# Designing a nanobody against a MarR family regulator

The target is a MarR family winged helix-turn-helix transcriptional regulator from Bacteroidales.

Target sequence: MDNEMISKMGFMMEQALGSMTSLLAAGFKAQGIDLPHSQYAVLRLLYTCNEPLTQIKIAEILKKDASAIKRTVDILERKGLVERKALNGRTNCVICTDKAFALKDAVTATANETLQMIFCDFTNEELKDFANILNRISESKNG

Starting nanobody, numbered sequentially along the chain: DVQLQASGGGSVQAGGSLRLSCVASQNIFSRGFGGWYRQVPGSQRERVALIGYYRSNYAGSVEGRFTISRDNAKNSIYLQMNNLKPEDSAVYYCRALAEGQYWGQGTQVTVSS

Modelled complex:
């Protein structure tokens, strides 16, 4: 195992993610949608989840601290894209508004085109292996 | 059955320009991506530029010098290559990516110093 190669993998992943998130945000901006990546990440999760999510659950899924998610949800709420709704007496969930649902098709189509441009040169086998590696990294609990 | 025909290659001095054309036998470029790729012997084919519905994408080595465009009325995509360098010498291939993927035959670009 090449220790120099492994020591660079964290940096390489950061650079790849930064490039991807920059391209996504630029795509939204070109379509007149003001949606920085942190806000897109929350909104995408809410678009795809079939049940209400608390801010704590959103933070858990996205691997972000709770205060970062709270700030993002606050911004989305000020933009009229989400609202907080009581799930029970002491717990609120975050749900999309009609305004967010009106954006869903444009946001989804722009993101899908951007991701297809990023990944279209890899074989299905390469993408399968990459997804498996990413899943194994994401499931690691040894911090 | 979709066929792509690339043309416009040739020899040019460094600093010069060429314009590649790729015409499809069907109206395919309006339904997906168009692209230009290049290959030198012994290397993998590499992306040069893509054009989609919402945006274009360029390899870093050609950004600012090359421009991809699309004319759906002519079932065509183009690659305008300016300020050519010897390292741009390659066989250039056009690609359509829609319901499947389709490749044109290559057209040689040779840039002499």
């Amino acid at each position: 195992m090449d220790n120099e190669m492994i020591s660079k993998m964290g940096f390489m992943m950061e650079q790849a993610l930064g490039s991807m998130t920059s391209l996504l945000a630029a795509g939204f901006k070109a379509q007149g949608i003001d949606l920085p990546h942190s806000q897109y990440a929350v909104l995408r999760l809410l678009y795809t989840c079939n049940e209400p999510l608390t801010q704590i659950k959103i933070a858990e899924i996205l691997k972000k601290d709770a205060s970062a998610i709270k700030r993002t949800v606050d911004i989305l709420e000020r933009k009229g894209l989400v609202e907080r709704k009581a799930l029970n007496g002491r717990t609120n969930c975050v749900i999309c508004t009609d305004k967010a649902f009106a954006l869903k098709d444009a946001v989804t189509a722009t993101a899908n085109e951007t991701l297809q441009m990023i990944f279209c040169d890899f074989t299905n086998e390469e993408l399968k292996d990459f997804a498996n590696i990413l899943n194994r990294i994401s499931e690691s609990k040894n911090g | 059955d979709v066929q792509l025909q690339a043309s416009g290659g040739g020899s040019v001095q460094a600093g010069g320009s060429l314009r590649l054309s790729c015409v499809a036998s069907q109206n395919i470029f309006s339904r997906g991506f168009g692209g230009w790729y290049r290959q030198v012997p012994g290397s993998q084919r590499e992306r040069v530029a893509l054009i989609g519905y919402y945006r274009s994408n360029y390899a870093g080595s050609v950004e600012g010098r090359f421009t991809i465009s699309r004319d759906n009325a002519k079932n065509s995509i183009y690659l305008q290559m300016n300020n050519l360098k010897p390292e741009d010498s390659a066989v250039y291939y056009c690609r359509a990516l829609a319901e499947g993927q389709y490749w044109g035959q290559g057209t040689q670009v040779t840039v002499s110093s």

Every structure and binding outcome here is a computer prediction, and none has been measured in the laboratory.

## 1. F33Y

Q: The binder's F33, in CDR1, rests against target E113, Q116 and M117. What happens when F33Y adds a hydroxyl to its ring?

A: The replacement is predicted to impair binding greatly, and the variant cannot be placed reliably on the target. The hydroxyl may lack room or a hydrogen-bond partner. The starting design stays.

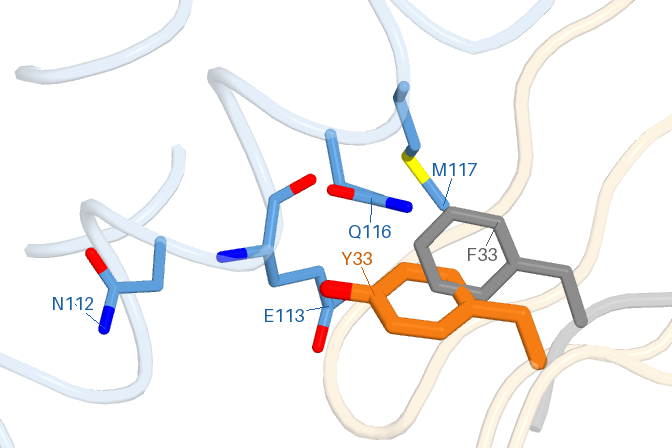
F33Y beside target E113, Q116 and M117, with the old side chain gray, the new one orange and target residues blue. Here and below, any dashes link polar atoms that lie close in one sampled model; the text follows the consensus of the predictions, so the two can differ.

## 2. G52F, Y54T and R95Q

Q: In the binder's CDR2, G52 grazes target E113 and M117, while Y54 lies against target Q31, A109, T110 and E113. In CDR3, R95 forms a salt bridge with target D121. What do G52F, Y54T and R95Q do together?

A: They are predicted to impair binding severely and are dropped. No dependable complex emerges. Crowding at 52, the missing ring at 54 and the lost charge at 95 could each contribute.

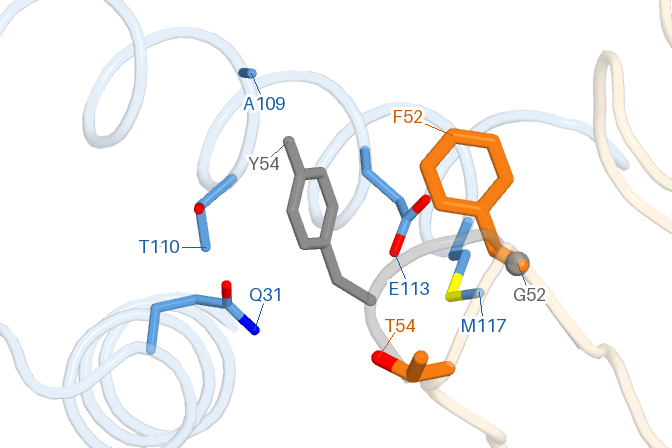
G52F and Y54T overlaid on the earlier pose, near target Q31, E113 and M117.

## 3. F33E

Q: How does F33E fare, putting an acid where the binder's ring meets target E113, Q116 and M117?

A: Predicted binding is greatly impaired, with no clear docking position, so F33 stays. A carboxylate probably suits neither the nonpolar M117 nor the negatively charged E113 of the target.

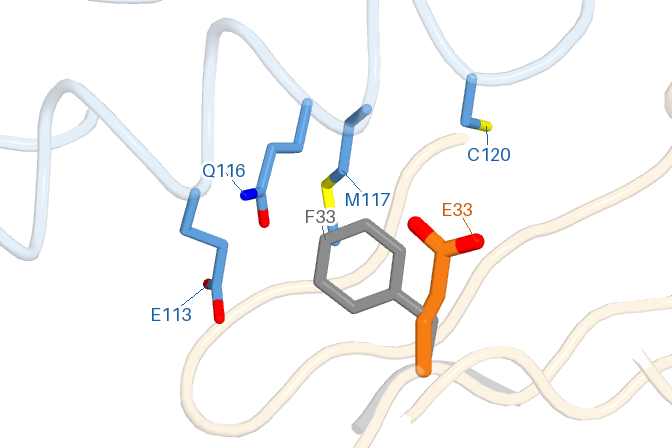
F33E overlaid on the earlier pose, near target E113, Q116 and M117.

## 4. N57Y

Q: The binder's N57, in CDR2, only brushes target M117. What follows from the larger side chain of N57Y?

A: This variant is predicted to impair binding and is set aside. Its placement is uncertain, but an aromatic ring may be too bulky for this edge of the interface.

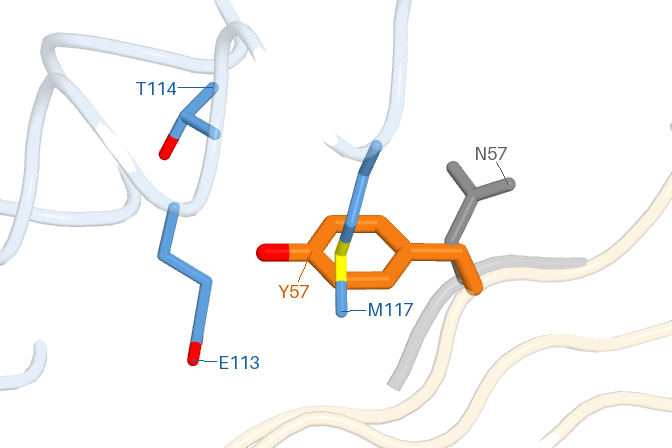
N57Y overlaid on the earlier pose, near target E113, T114 and M117.

## 5. F33K and Y54V

Q: Binder F33 covers target E113, Q116 and M117, and binder Y54 reaches target Q31, A109, T110 and E113. What if F33K and Y54V replace both rings?

A: The pair is predicted to impair binding sharply, leaving no trustworthy arrangement, and is discarded. Charged lysine and short valine may both be poor substitutes for broad aromatic surfaces, though their effects cannot be separated.

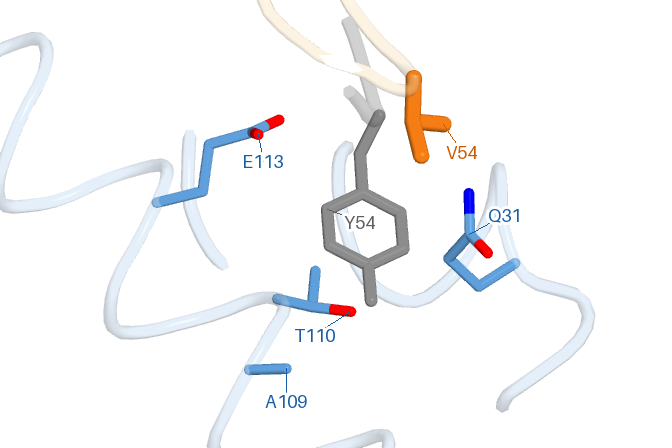
Y54V overlaid on the earlier pose, near target Q31, A109 and T110.

## 6. F33M, L50F and Y53F

Q: Binder F33 and CDR2 residue L50 both touch target M117, while the backbone of binder Y53 hydrogen-bonds to target E113. How do the nonpolar replacements F33M, L50F and Y53F fare?

A: Together they are predicted to impair binding greatly, and the starting design stands. Without a reliable complex the cause is unclear, but shape may matter as much as hydrophobicity around target M117.

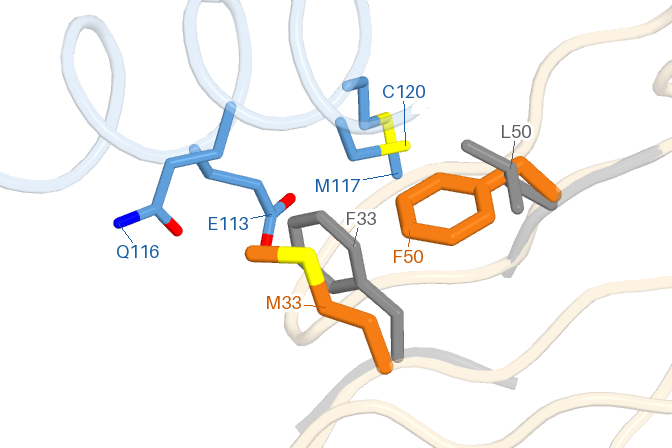
F33M and L50F overlaid on the earlier pose, near target Q116, M117 and C120.

## 7. L50M and R95W

Q: Binder L50 contacts target M117, and binder R95 pairs with target D121. What comes of L50M with R95W?

A: Modelled binding is severely impaired, no convincing placement appears, and neither replacement is kept. Tryptophan cannot form the salt bridge, a plausible cause, although the methionine may share responsibility.

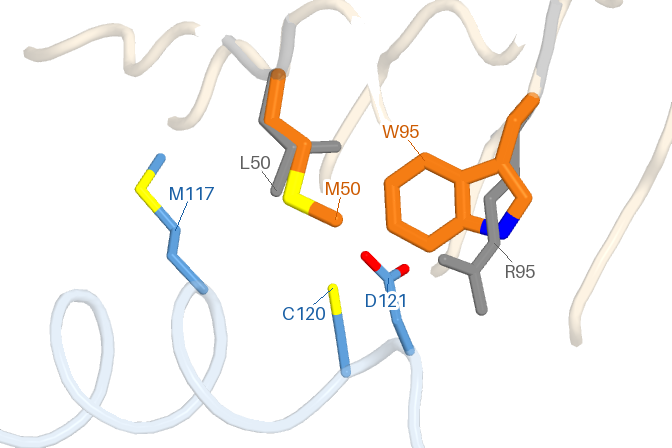
L50M and R95W overlaid on the earlier pose, near target M117, C120 and D121.

## 8. L97N

Q: The binder's L97, in CDR3, makes glancing contact with target C120. What does the polar replacement L97N do?

A: It is predicted to improve binding, and this variant becomes the best design so far. N97 still only skims target C120, but binder R95 now rests against that cysteine. Asparagine may help the neighboring arginine settle, or suit a largely exposed position better than leucine.

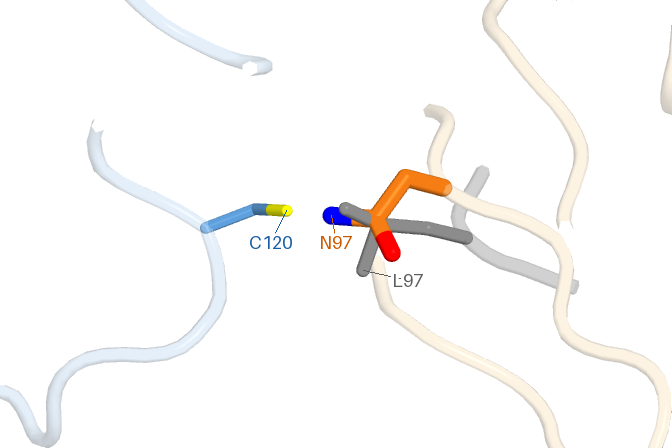
L97N beside target C120.

## 9. Y54M

Q: Binder Y54 spreads across target Q31, A109, T110 and E113, and its backbone hydrogen-bonds to that glutamate. What is the effect of Y54M alone?

A: The replacement is predicted to impair binding greatly, leaving the docking unresolved, so Y54 stays. This variant isolates the tyrosine's importance: flexible methionine probably cannot reproduce its flat, rigid contact surface.

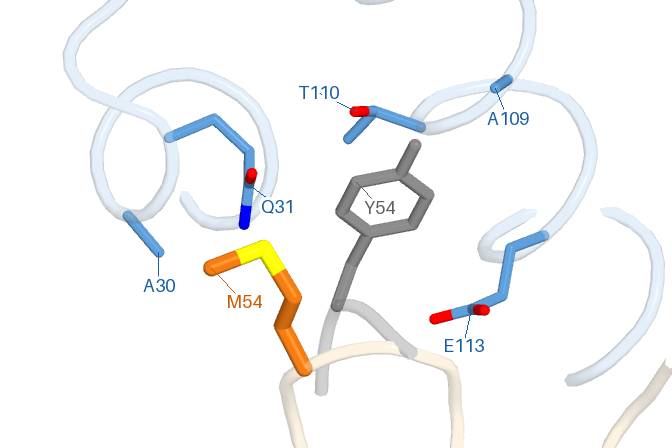
Y54M overlaid on the earlier pose, near target Q31, A109, T110 and E113.

## 10. F33L and Y54N

Q: Binder F33 now touches target Q116, M117 and C120, while binder Y54 covers target Q31, A109, T110 and E113. What happens with F33L and Y54N?

A: They are predicted to impair binding and are not kept. L33 loses target C120, and N54 lies against only target Q31. Binder L50 picks up target C120, while binder R55 gains a hydrogen bond to target T114 but loses its backbone bond to target E113. The gains apparently do not repay the lost contacts.

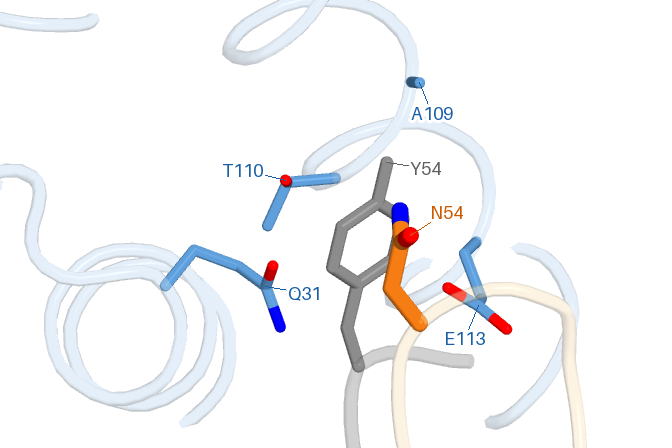
Y54N beside target Q31, A109, T110 and E113.

## 11. G52E

Q: Binder G52 sits just within reach of target E113 and M117. What if G52E gives it an acidic side chain?

A: Predicted binding is severely impaired, with no credible complex, and glycine stays. As with the earlier variant containing G52F, space may be lacking, or the loop may need glycine's backbone freedom. Repulsion from target E113 could add to the cost.

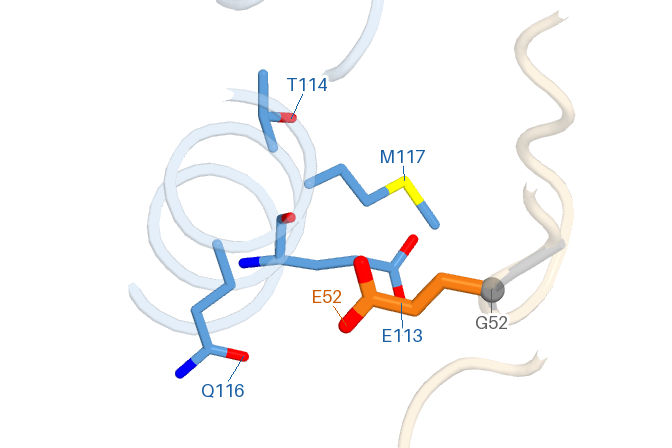
G52E overlaid on the earlier pose, near target E113 and M117.

## 12. N57D

Q: In the best design so far, binder N57 has no lasting target contact. How does N57D, similar in size but negatively charged, fare?

A: It is predicted to improve binding and is carried forward. D57 lightly touches target M117, and binder R55 now leans on target T114. The acid may help position that arginine, though the contacts do not establish this.

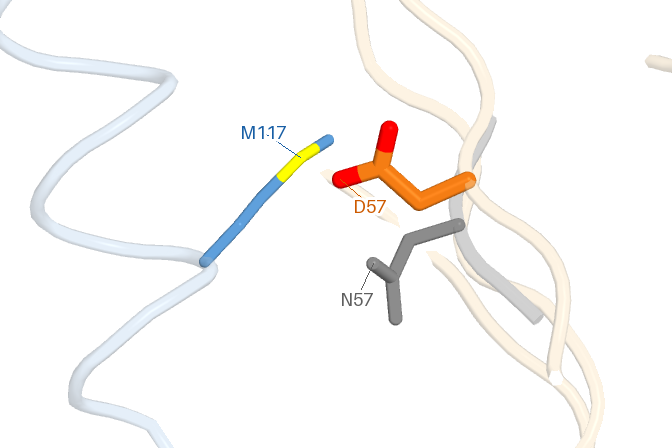
N57D beside target M117.

## 13. I51L, D57E and R95H

Q: Binder I51 and D57, both in CDR2, graze target M117. Binder R95 touches target C120, hydrogen-bonds to its backbone and forms a salt bridge with target D121. What do I51L, D57E and R95H bring?

A: The combination is predicted to impair binding greatly and is dropped. H95 touches target C120 and D121 but makes neither polar interaction, and binder Y54 loses target A109, T110 and a backbone bond to target Q31. L51 changes little. New contacts, including E57 against target M117 and a hydrogen bond from binder R47 to the backbone of target I118, apparently cannot offset losses at both ends of the interface.

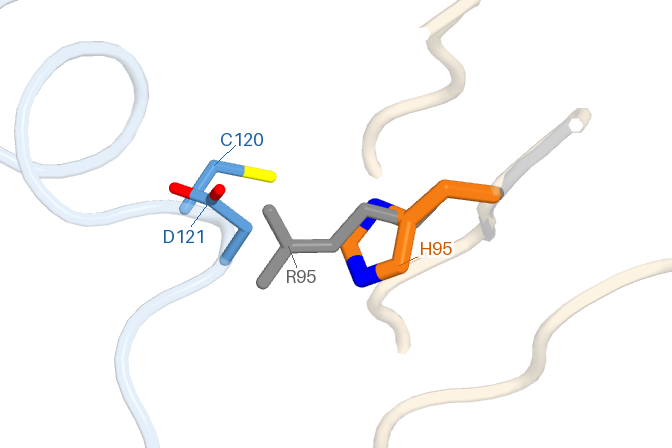
R95H near target C120 and D121, with the old binder overlaid on the new pose.

## 14. Y53N and S56T

Q: In CDR2, binder Y53 bonds to target E113 through its backbone, and binder S56 has no steady partner. What results from Y53N and S56T?

A: The pair is predicted to improve binding and joins the best design so far. N53 keeps the backbone bond, so the ring seems dispensable, and T56 finds no regular contact. The contacts neither explain the gain nor show which replacement supplies it.

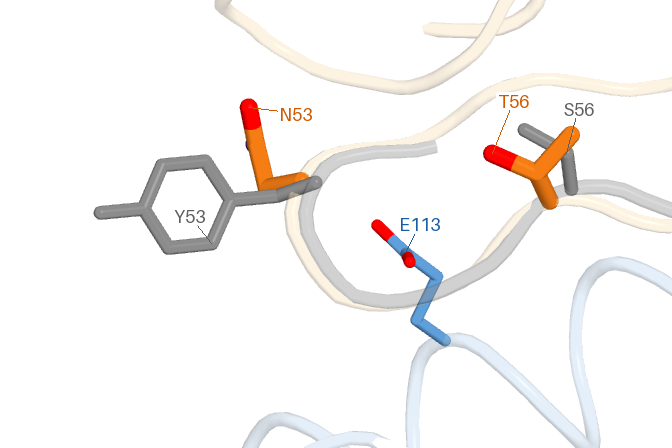
Y53N and S56T with target E113.

## 15. L50N

Q: Binder L50 lies against target M117. What does L50N, an amide of similar size, do here?

A: It is predicted to impair binding, so leucine stays. N50 still meets target M117, but the binder's framework residue R47 loses its hydrogen bond to that methionine's backbone and its salt bridge with target D121. Leucine's nonpolar contact may keep these neighboring interactions aligned.

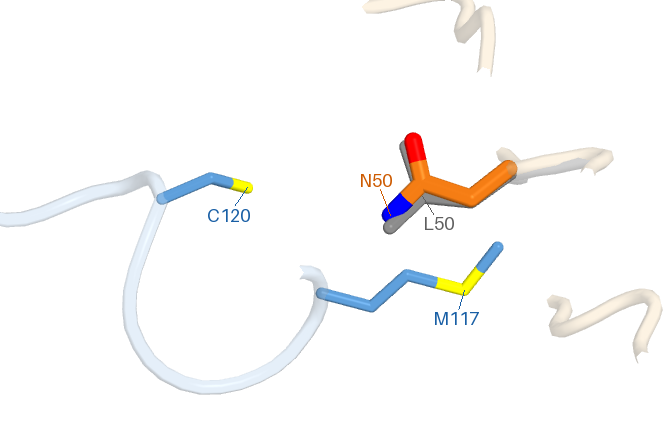
L50N beside target M117 and C120.

## 16. Y54L, R55K and D57L

Q: Binder Y54 spans target Q31, A109, T110 and E113. Binder R55 hydrogen-bonds to target L23, E113 and T114 and touches target M117, which binder D57 brushes. How do Y54L, R55K and D57L fare?

A: They are predicted to impair binding severely and are discarded. L54 retains the tyrosine's partners, L57 meets target L23 and M117, and binder R47 gains a bond to target I118. K55 settles against target L23 but loses the hydrogen bond to target T114 and contact with target M117. Those losses, or leucine's smaller surface at 54, may be responsible: keeping the same partners need not mean fitting equally well.

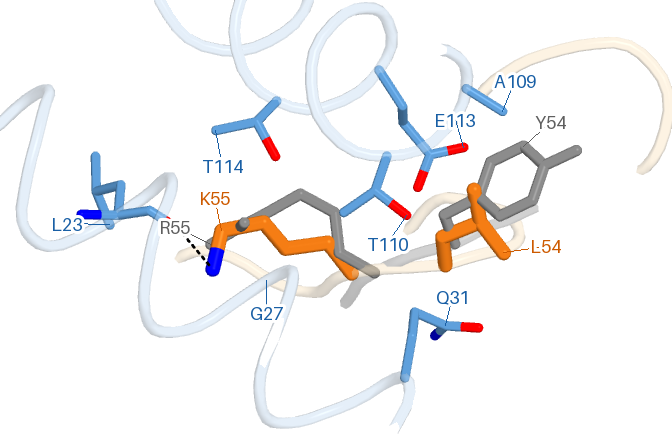
Y54L and R55K beside target L23, Q31, E113 and T114.

## 17. I28V, R55N and T56I

Q: Binder I28, in CDR1, and T56 make no persistent target contact. Binder R55 bonds to target L23, E113 and T114 and lies against target T114 and M117. What follows from I28V, R55N and T56I?

A: This variant is predicted to improve binding and becomes the best design so far. N55 preserves the hydrogen bonds and nestles against target L23, G27 and M117. Target L23 also gains contact with binder D57 and, faintly, I56, while V28 stays clear. The shorter asparagine may let CDR2 sit closer, but no replacement can be credited alone.

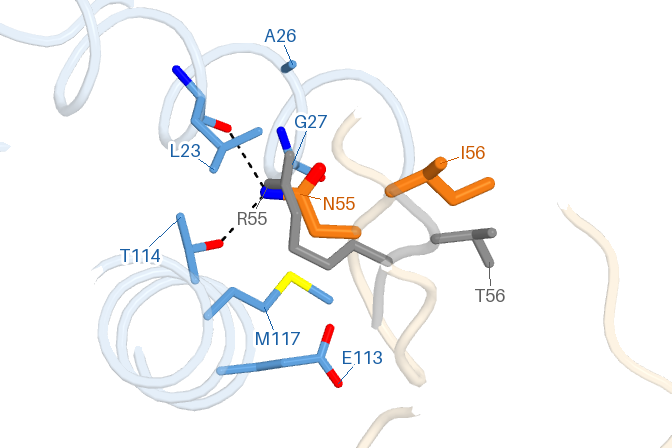
R55N and T56I beside target L23, G27, T114 and M117.

## 18. G52F, Y54R and N55L

Q: Binder G52 skims target E113 and M117, binder Y54 covers the patch around target Q31 and T110, and binder N55 bonds to target L23, E113 and T114. What do G52F, Y54R and N55L do?

A: Computed binding is greatly impaired, with no reliable placement, and none is kept. Added bulk at 52, a charge replacing the ring at 54 and lost side-chain hydrogen bonding at 55 are all possible causes.

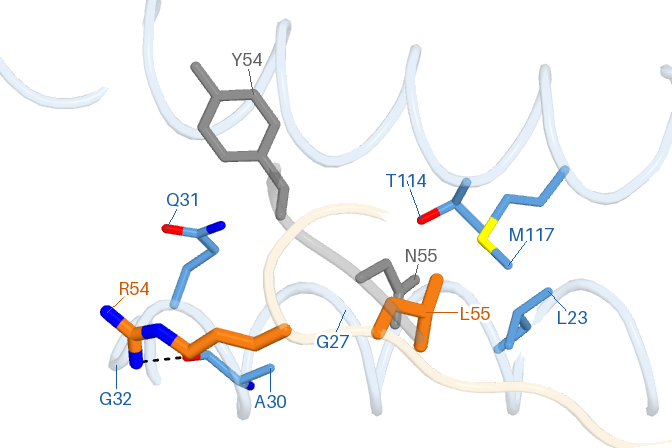
N55L and Y54R beside target L23, G27, Q31 and T114.

## What this target wants

The best design overall is variant 17, carrying I28V, Y53N, R55N, S56I, N57D and L97N. Together these are predicted to improve binding greatly over the start, and the interface is modelled with confidence.

Final sequence: DVQLQASGGGSVQAGGSLRLSCVASQNVFSRGFGGWYRQVPGSQRERVALIGNYNIDYAGSVEGRFTISRDNAKNSIYLQMNNLKPEDSAVYYCRANAEGQYWGQGTQVTVSS

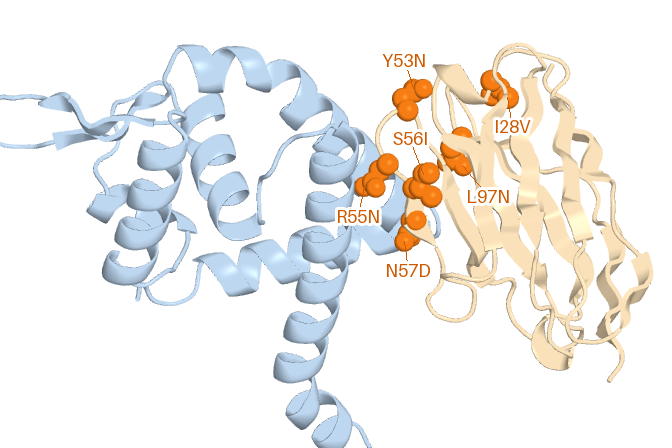
The whole final complex, with the target pale blue, the binder pale orange and side chains that differ from the start as orange spheres.

The predictions favor well-fitted nonpolar side chains around target M117: phenylalanine at binder position 33 and leucine at 50, with glycine at 52. They favor tyrosine at 54 across target Q31, A109, T110 and E113, while the backbone of binder residues 53 to 55 hydrogen-bonds to that glutamate. A compact hydrogen-bonding residue appears to suit 55, though asparagine arrives only alongside other replacements. Aspartate is favored at 57 and asparagine at 97.

Around target D121, the favored design keeps salt bridges from binder R47 and R95 and a hydrogen bond from framework Y37. Neither framework position is varied, so their roles rest on modelled contacts alone.

The predictions argue against polar groups at binder positions 33 and 50, a large side chain at 52, losing the ring at 54, bulk at 57 and, judging from combined variants, losing the arginine at 95. They mostly favor keeping the central contacts and adjusting the residues beside them.